The target is bacterial ribosomal protein L17, a component of the large (50S) subunit.

Target sequence: MRHRNTKAILNRPADQRKALVRNLLTNLFEHGTIKTTEAKAKAAAREAEKLITRIKGREEAHNAIRDLKQVIFTEKASKNALAYADKSTKTSGFTRVTKLGFRAGDNSLLVQVELIQD

Starting design, a 92-residue minibinder: QEIDEEDYDEMDLNLLFALLDNPFERGAGSEEGKRLLRKFKRLQKRMQRKVKRVKDPEERQRLIYQYIKLLNAIYKALRNGDDEKLEELLNQ

Co-folded model of the target and the binder:
């Protein structure tokens, strides 16, 4: 078995968006909440919901781990996501998106995403 | 059930331990559940020690792969409620 070279050139817009969403999810699962702009919040919530649903539905443990590693950077966030998925009895609606108001400087809408606790 | 031979590492093993800790800890409300949790924790520590001792990267990856297969079987036995299979696997 050999190591794959996982370094990639992160210069394309799609790669930048993927990395941004992965950072948001990592922060969401590390802290339980994130504050960001509306577009980013909706993307992060969508991806968090997809991840939790996939983990809960996996019969094979290694597939759940593989799903996690595609979208989360840290072991801490990964463990928190696994714990959340195991504890939650919900089948959907794992996140709450709350508008917090506009930032003074640029009129961007500040939005909070949080994991709903059972 | 088929586990592809991919480049697995110690982080994969650690995440699988974390995934399995949750159901074992949930079951530890009973004396039987506590016994099973202790067996799993001993197995986990043994696996971690053995992986640390292997110096050759290819042998280490092969060992990790073997442990991932065993842990996946344990996970499946837990989900299926197959207590007899679970005991058999924990005794390996």
């Amino acid at each position: 078995m050999r190591h794959r070279n996982t370094k990639a050139i992160l210069n394309r817009p799609a790669d930048q968006r993927k990395a941004l969403v992965r950072n948001l999810l990592t922060n969401l699962f590390e802290h339980g909440t994130i504050k960001t702009t509306e577009a980013k919040a909706k993307a992060a919530a969508r991806e968090a919901e997809k991840l939790i649903t996939r983990i809960k539905g996996r019969e094979e443990a290694h597939n759940a781990i593989r799903d996690l590693k595609q979208v989360i950077f840290t072991e801490k966030a990964s463990k928190n996501a696994l714990a959340y998925a195991d504890k939650s009895t919900k089948t959907s609606g794992f996140t709450r998106v709350t508008k917090l108001g506009f930032r003074a400087g640029d009129n961007s809408l500040l939005v909070q995403v949080e994991l709903i606790q059972d | 059930q088929e586990i592809d031979e991919e480049d697995y590492d110690e982080m994969d093993l650690n995440l699988l331990f974390a995934l399995l800790d949750n159901p074992f800890e949930r079951g530890a409300g009973s004396e039987e559940g506590k016994r099973l949790l202790r067996k799993f924790k001993r197995l986990q520590k043994r696996m971690q020690r053995k992986v640390k001792r292997v110096k050759d990267p290819e042998e280490r990856q092969r060992l990790i792969y073997q442990y991932i297969k065993l842990l996946n079987a344990i996970y499946k036995a837990l989900r299926n409620g197959d207590d007899e299979k679970l005991e058999e696997l924990l005794n390996q």

The site is mostly helical and lies between target residues I55 and D86. It combines nonpolar side chains (A61, I65, L82) with basic ones (R66, K69, K79) and acidic ones (E59, E60, D86). The binder meets it with its N-terminal loop and helices 1 and 3.

All structures and outcomes here come from computational prediction, and none has been measured in an experiment. Each candidate is built on and compared with the baseline, the best design up to that point. Changes are always made in the binder.

## Candidate 1

M11A/L19R/Q61E/I68V gives a predicted loss, and no reliable binding mode emerges. In the baseline, binder M11 rests on target E75 and L19 on target A61 and L82, while binder Q61 and I68 make little or no contact. A charged arginine in that nonpolar patch is a plausible cause, though the changes cannot be separated.

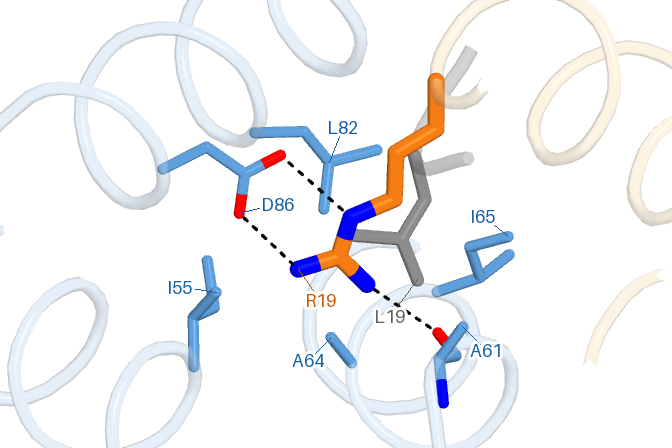
L19R near target A61, I65 and L82, with the old side chain in gray, the new one in orange and target residues in blue. Throughout, dashed lines are the polar contacts of just the one model drawn; the text counts only contacts that most of the models share.

## Candidate 2

With M11R, the modelled interaction gets stronger. The methionine's contact with target E75 gives way to an arginine near the similarly charged target K69, and binder L15 loses touch with target S78. These contacts do not explain the gain. R11 enters the baseline.

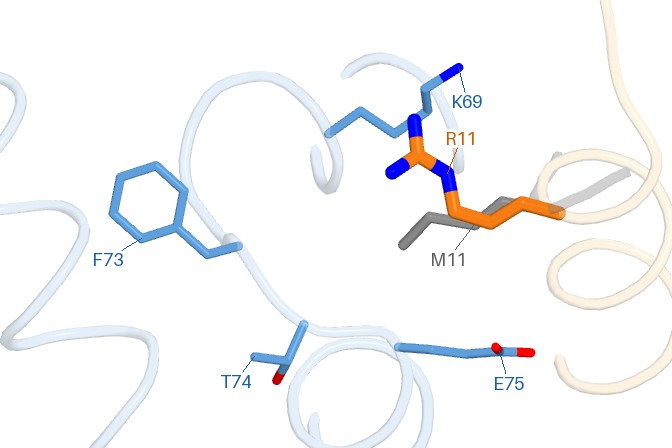
M11R beside target K69, F73, T74 and E75.

## Candidate 3

P23Y is predicted to destabilize the complex severely. The proline in helix 1 only grazes target D86, and the tyrosine variant cannot be placed with confidence. Proline restricts the backbone, so its value may lie in shaping the helix.

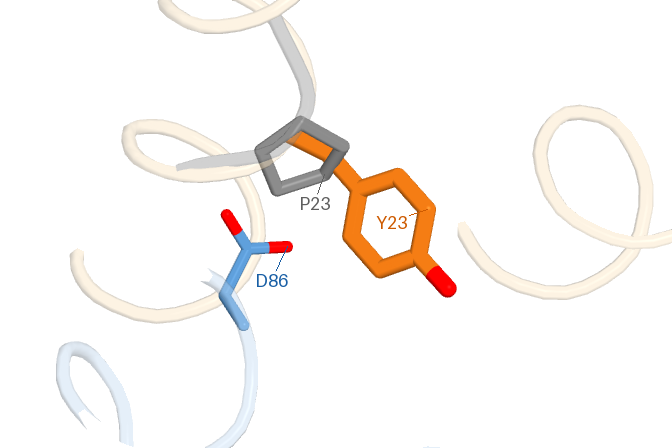
P23Y near target D86, with the variant overlaid on the earlier design's pose.

## Candidate 4

D4R/Y8F/L19F/E84K is expected to enhance affinity. Binder Y8 only brushes target H62, whereas F8 lies against target H62, I65 and R66. Binder F19 keeps the leucine's contacts with target A61 and L82 and also reaches A64. Binder R4 just touches target R66, and position 84 stays out of contact.

Nearby, binder D7 gains a salt bridge to target R66, D12 settles on target I65, and L15 regains target S78. Fuller nonpolar packing could account for the gain, but no single change can be credited. All four are carried forward.

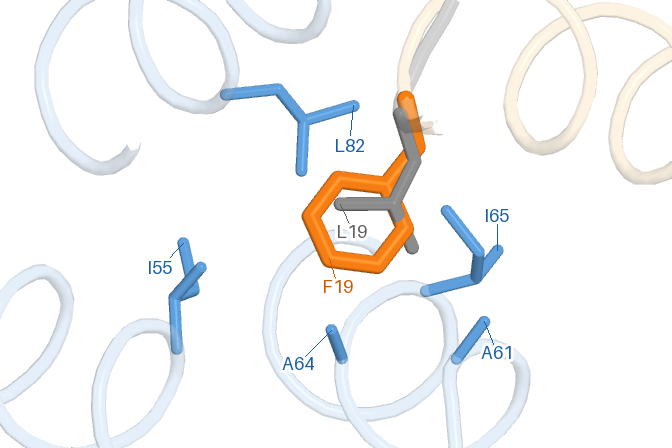
L19F among target I55, A61, A64, I65 and L82.

## Candidate 5

L15F/F19S/N22Y/N72F brings a large predicted loss, leaving no dependable model of the complex. In the baseline, binder L15 sits on target I65 and S78, and N22 on target A83 and D86, where larger rings may not fit. Serine at binder position 19 gives up a broad nonpolar surface, and phenylalanine cannot make binder N72's hydrogen bonds to target A61 and H62. Any of these could contribute.

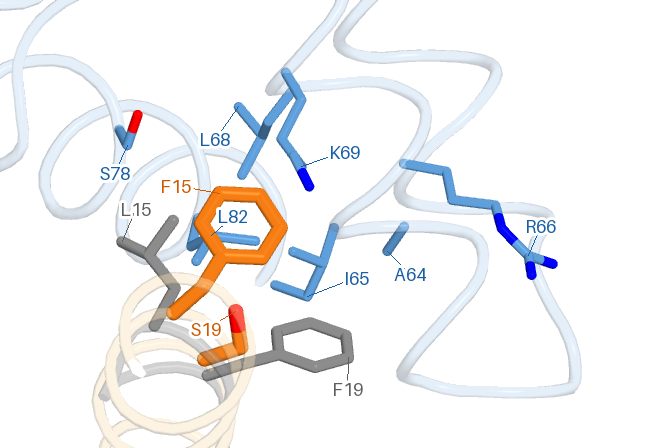
L15F and F19S near target A64, I65, S78 and L82, with the variant overlaid on the earlier design's pose.

## Candidate 6

Y75W weakens the modelled interaction. The tyrosine in helix 3 lies across target E59, E60 and A61. Tryptophan keeps the latter two and trades packing on E59 for a hydrogen bond to its backbone, while binder N72 shifts its packing from target H62 to E60. The larger ring may disturb its neighbour's fit. Y75 stays.

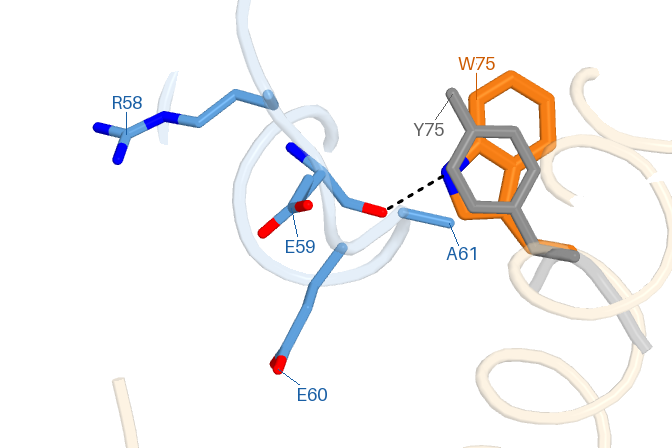
Y75W against target R58, E59, E60 and A61.

## Candidate 7

N22F is expected to reduce affinity. Like the asparagine, the phenylalanine in helix 1 touches target A83 and D86, and it adds L82. The extra contact does not pay off, perhaps because a nonpolar ring is a poorer neighbour for the charged target D86 than an amide is.

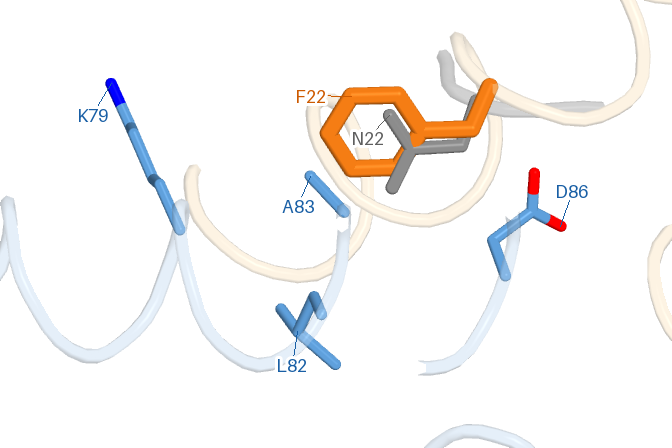
N22F beside target K79, L82, A83 and D86.

## Candidate 8

For R79G, the result is a predicted loss. Binder R79 lies against target E59, and glycine makes no lasting contact. The change removes a positive charge beside an acidic loop and may also loosen helix 3, since glycine favors helices poorly.

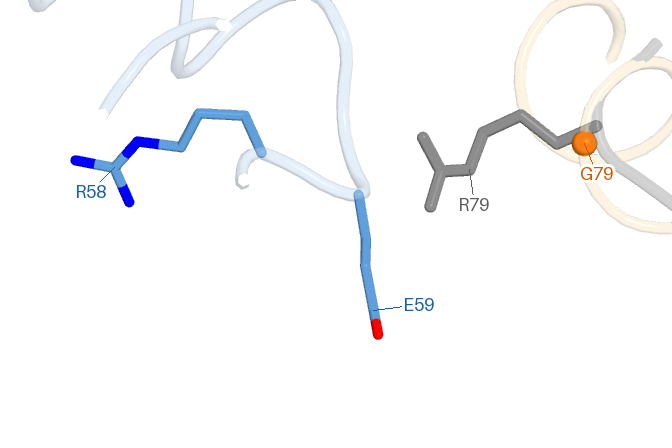
R79G near target R58 and E59.

## Candidate 9

I3V/D7E/N22K/Y75M makes the modelled interaction much weaker, and the binder's placement becomes uncertain. Each change alters a contacting residue: binder I3 on target H62, D7 paired with target R66, N22 on target A83 and D86, and Y75 on target E59 to A61. Losing the flat tyrosine ring may matter, but its share is unknown.

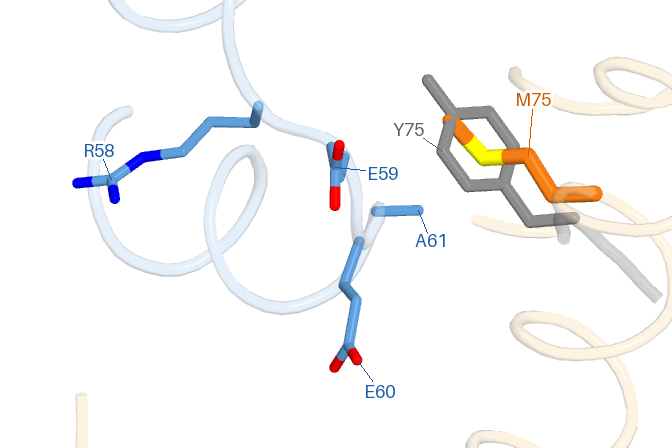
Y75M near target R58, E59, E60 and A61.

## Candidate 10

D12W/N22E/N72H/Y75S is predicted to destabilize the complex greatly, with no trustworthy pose. Tryptophan removes the charge that pairs binder D12 with target K69, and glutamate at binder position 22 would put a negative charge by target D86. The hydrogen-bonding amide of binder N72 and the ring of Y75 are replaced as well, so the cause cannot be narrowed down.

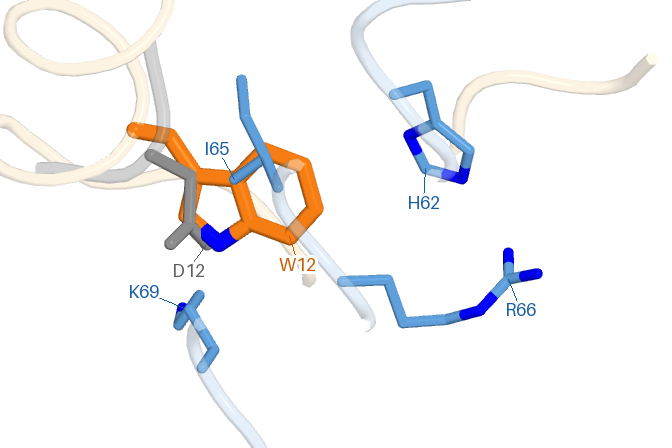
D12W near target H62, I65, R66 and K69.

## Candidate 11

F8V leaves predicted affinity essentially unchanged. The phenylalanine covers target H62, I65 and R66, while valine only skims H62. The contacts of binder D7 with target R66, D12 with target I65 and L15 with target S78 also disappear. These and the ring therefore seem dispensable, which argues against F8's packing as the source of candidate 4's gain. The baseline keeps F8.

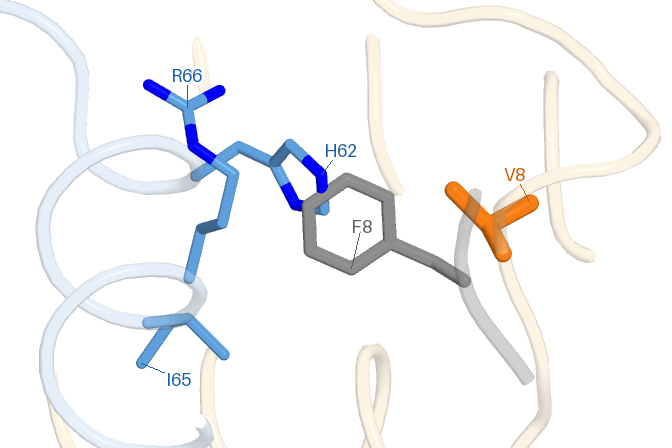
F8V beside target H62, I65 and R66.

## Candidate 12

P23K is expected to reduce affinity sharply. The lysine forms a salt bridge with target D86, which the proline hardly touches, but binder F19 loses target A64 and N22 loses target D86. Since tyrosine also fares badly here, the proline probably helps position this part of helix 1, and a new charge pair does not compensate.

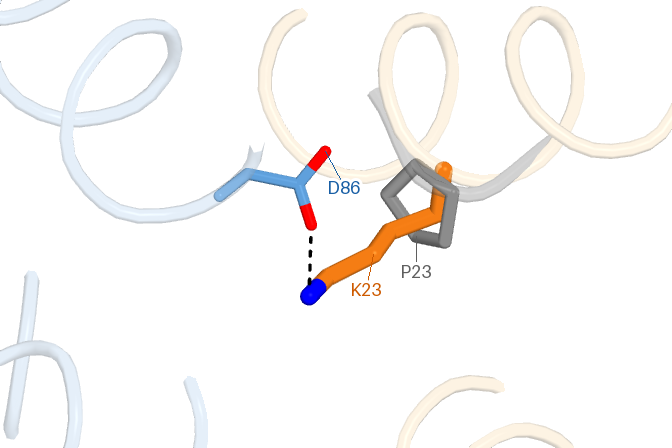
P23K next to target D86.

## Candidate 13

With D7S, the modelled interaction holds about level. The salt bridge from the binder's loop to target R66 is gone, and serine only brushes target K69. Binder Q1 and I3 let go of target H62 and D12 of target I65, while binder I68 picks up target H62 and N72 target E60. The interface appears able to rearrange around the missing charge. D7 is retained.

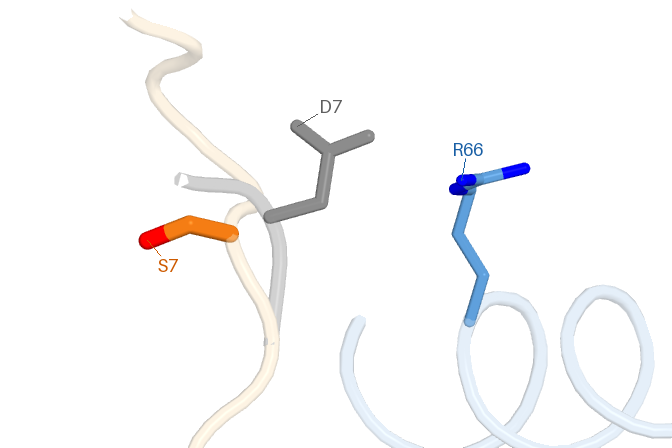
D7S near target R66.

## Candidate 14

E2D/R4K/L20R/Y75Q produces a large predicted loss and no convincing binding mode. Binder E2 bonds to target R66 through its backbone and R4 only grazes it, so those conservative swaps look mild. The other changes put a charge at binder position 20, close to target A61, and take the Y75 ring off target E59 to A61. They are likelier causes, though neither is isolated.

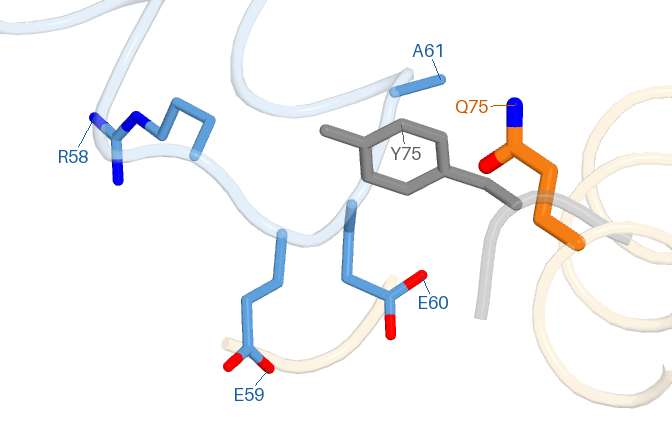
Y75Q near target R58, E59, E60 and A61.

## Candidate 15

D12M makes little difference to predicted affinity. The aspartate touches target I65 and pairs with K69, whereas methionine rests on target H62 and I65. Binder D9 takes over the salt bridge to target K69, while F8 loses target H62 and I65. These exchanges may roughly cancel, and the baseline keeps D12.

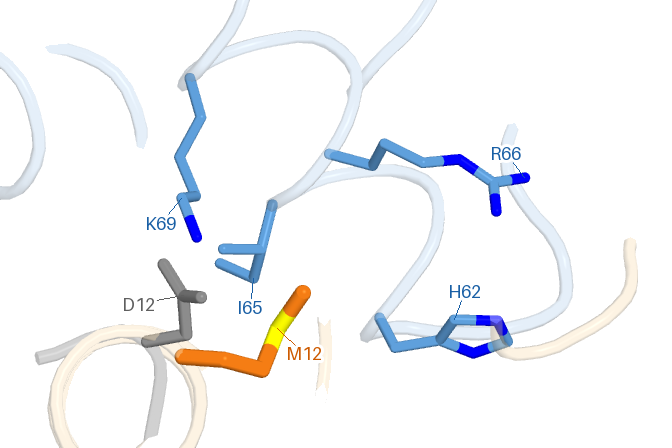
D12M among target H62, I65, R66 and K69.

## Candidate 16

I3L is predicted to stabilize the complex. Both side chains pack against target H62 from the binder's N-terminal loop, so the contacts offer no clear explanation. Leucine branches farther from the backbone and may fit the histidine more comfortably. L3 joins the baseline.

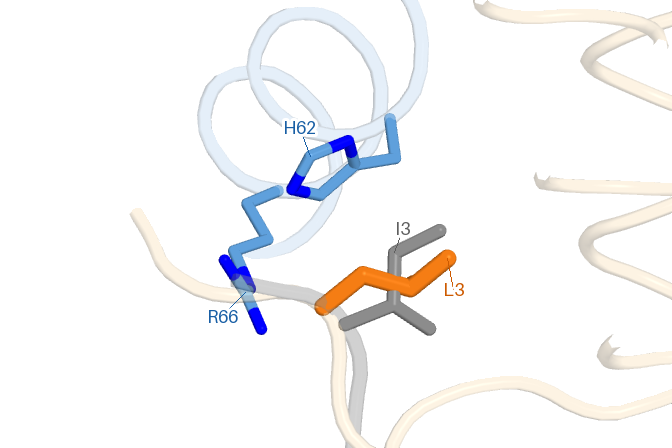
I3L beside target H62 and R66.

## Candidate 17

N22F, now on the baseline containing L3, again gives a predicted loss. As before, the ring adds target L82 to the asparagine's contacts with target A83 and D86. The repeat supports a preference for the small amide over a nonpolar ring here.

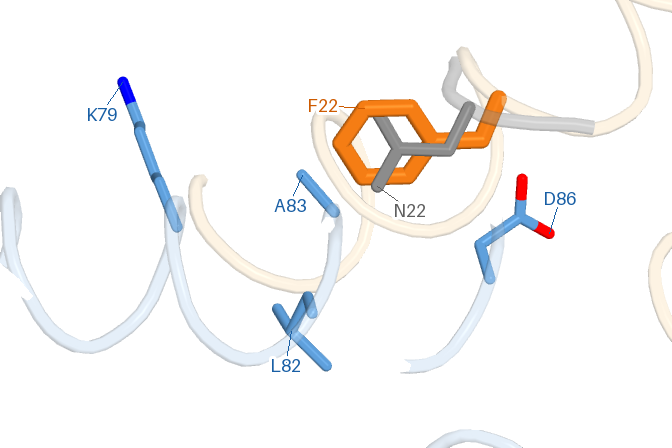
N22F with target K79, L82, A83 and D86.

## Candidate 18

After L16A, the modelled interaction gets weaker. The leucine in helix 1 packs against target A61 and I65, which alanine can scarcely reach. Binder E2 and D7 lose their bonds to target R66, and F8 loses target I65. New contacts from binder R11 to target F73 and T74, and from F19 to target E60, apparently cannot make up for the gap in the nonpolar centre.

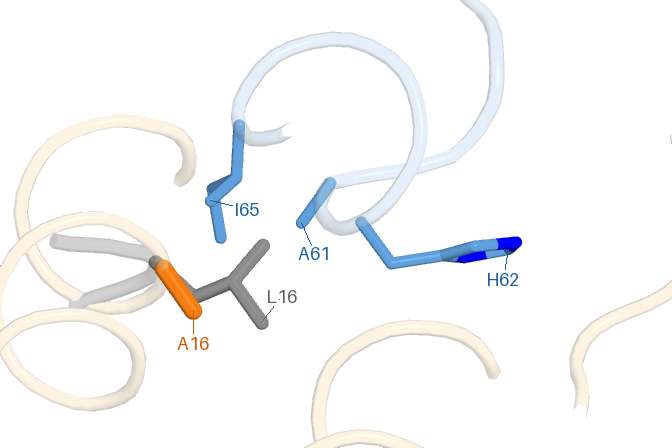
L16A facing target A61, H62 and I65.

## Candidate 19

E2Q/A18D/F19W/K76R is expected to reduce affinity substantially. Binder D18 adds a salt bridge to the alanine's contact with target K79, but also comes close to the acidic target E75. Binder R76 pairs with target E60, where the lysine only brushed target E59, and Q2 loses the backbone hydrogen bond to target R66. Binder W19 touches the same target residues as F19: I55, A61, A64 and L82. Charge repulsion or crowding by the tryptophan might outweigh the new salt bridges, but the cause is unresolved.

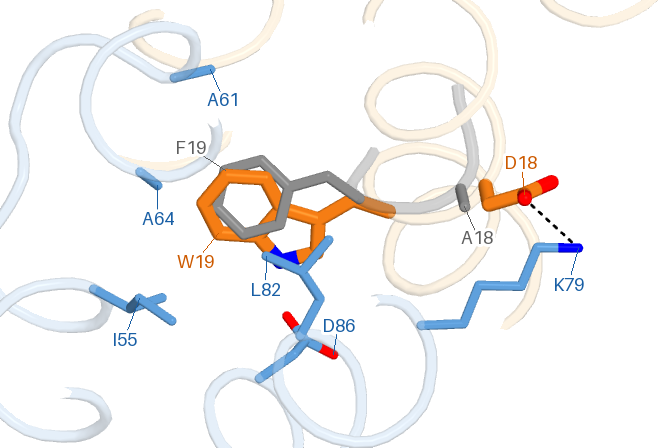
F19W and A18D among target I55, A61, A64, K79, L82 and D86.

## Final design

The best design is candidate 16, which carries I3L/D4R/Y8F/M11R/L19F/E84K. It shows a large predicted gain over the starting design, and its interface is modelled with confidence.

Final sequence: QELREEDFDERDLNLLFAFLDNPFERGAGSEEGKRLLRKFKRLQKRMQRKVKRVKDPEERQRLIYQYIKLLNAIYKALRNGDDKKLEELLNQ

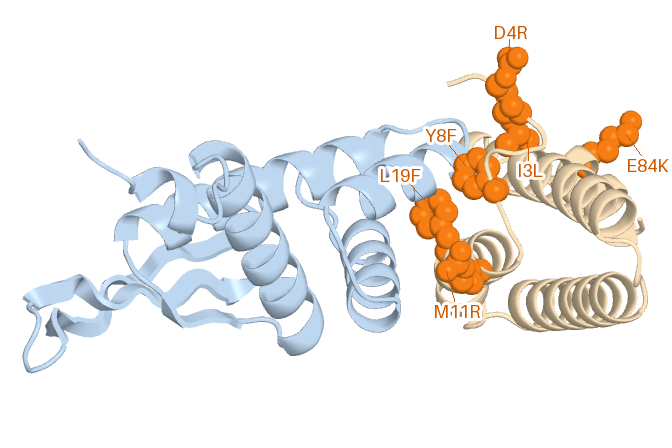
The whole final complex, with the target in pale blue, the binder in pale orange and the side chains that differ from the start as orange spheres.

## What the predictions favor

The predictions favor a nonpolar face on binder helix 1, with L15, L16 and F19 covering the target patch around A61, A64, I65 and L82. Position 16 needs more bulk than alanine offers. The evidence for positions 15 and 19 comes only from combined changes. Farther along, the binder does best with the small polar N22 and with P23 intact beside target D86, which binder R26 pairs with throughout the starting and final models.

On binder helix 3, the favored arrangement has N72 hydrogen bonding to target A61 and H62, Y75 lying across target E59 to A61, and R79 against target E59. N72 is never changed alone, so its importance is less certain. Leucine is preferred to isoleucine at binder position 3, on target H62, and arginine to methionine at position 11, for reasons that remain unclear. Binder positions 7, 8 and 12 tolerate serine, valine and methionine respectively, each tested singly.

The changes to avoid are shrinking binder L16 or R79, putting phenylalanine at position 22 or tryptophan at 75, and replacing P23. An added contact or salt bridge is not enough to raise predicted affinity, as N22F and P23K show.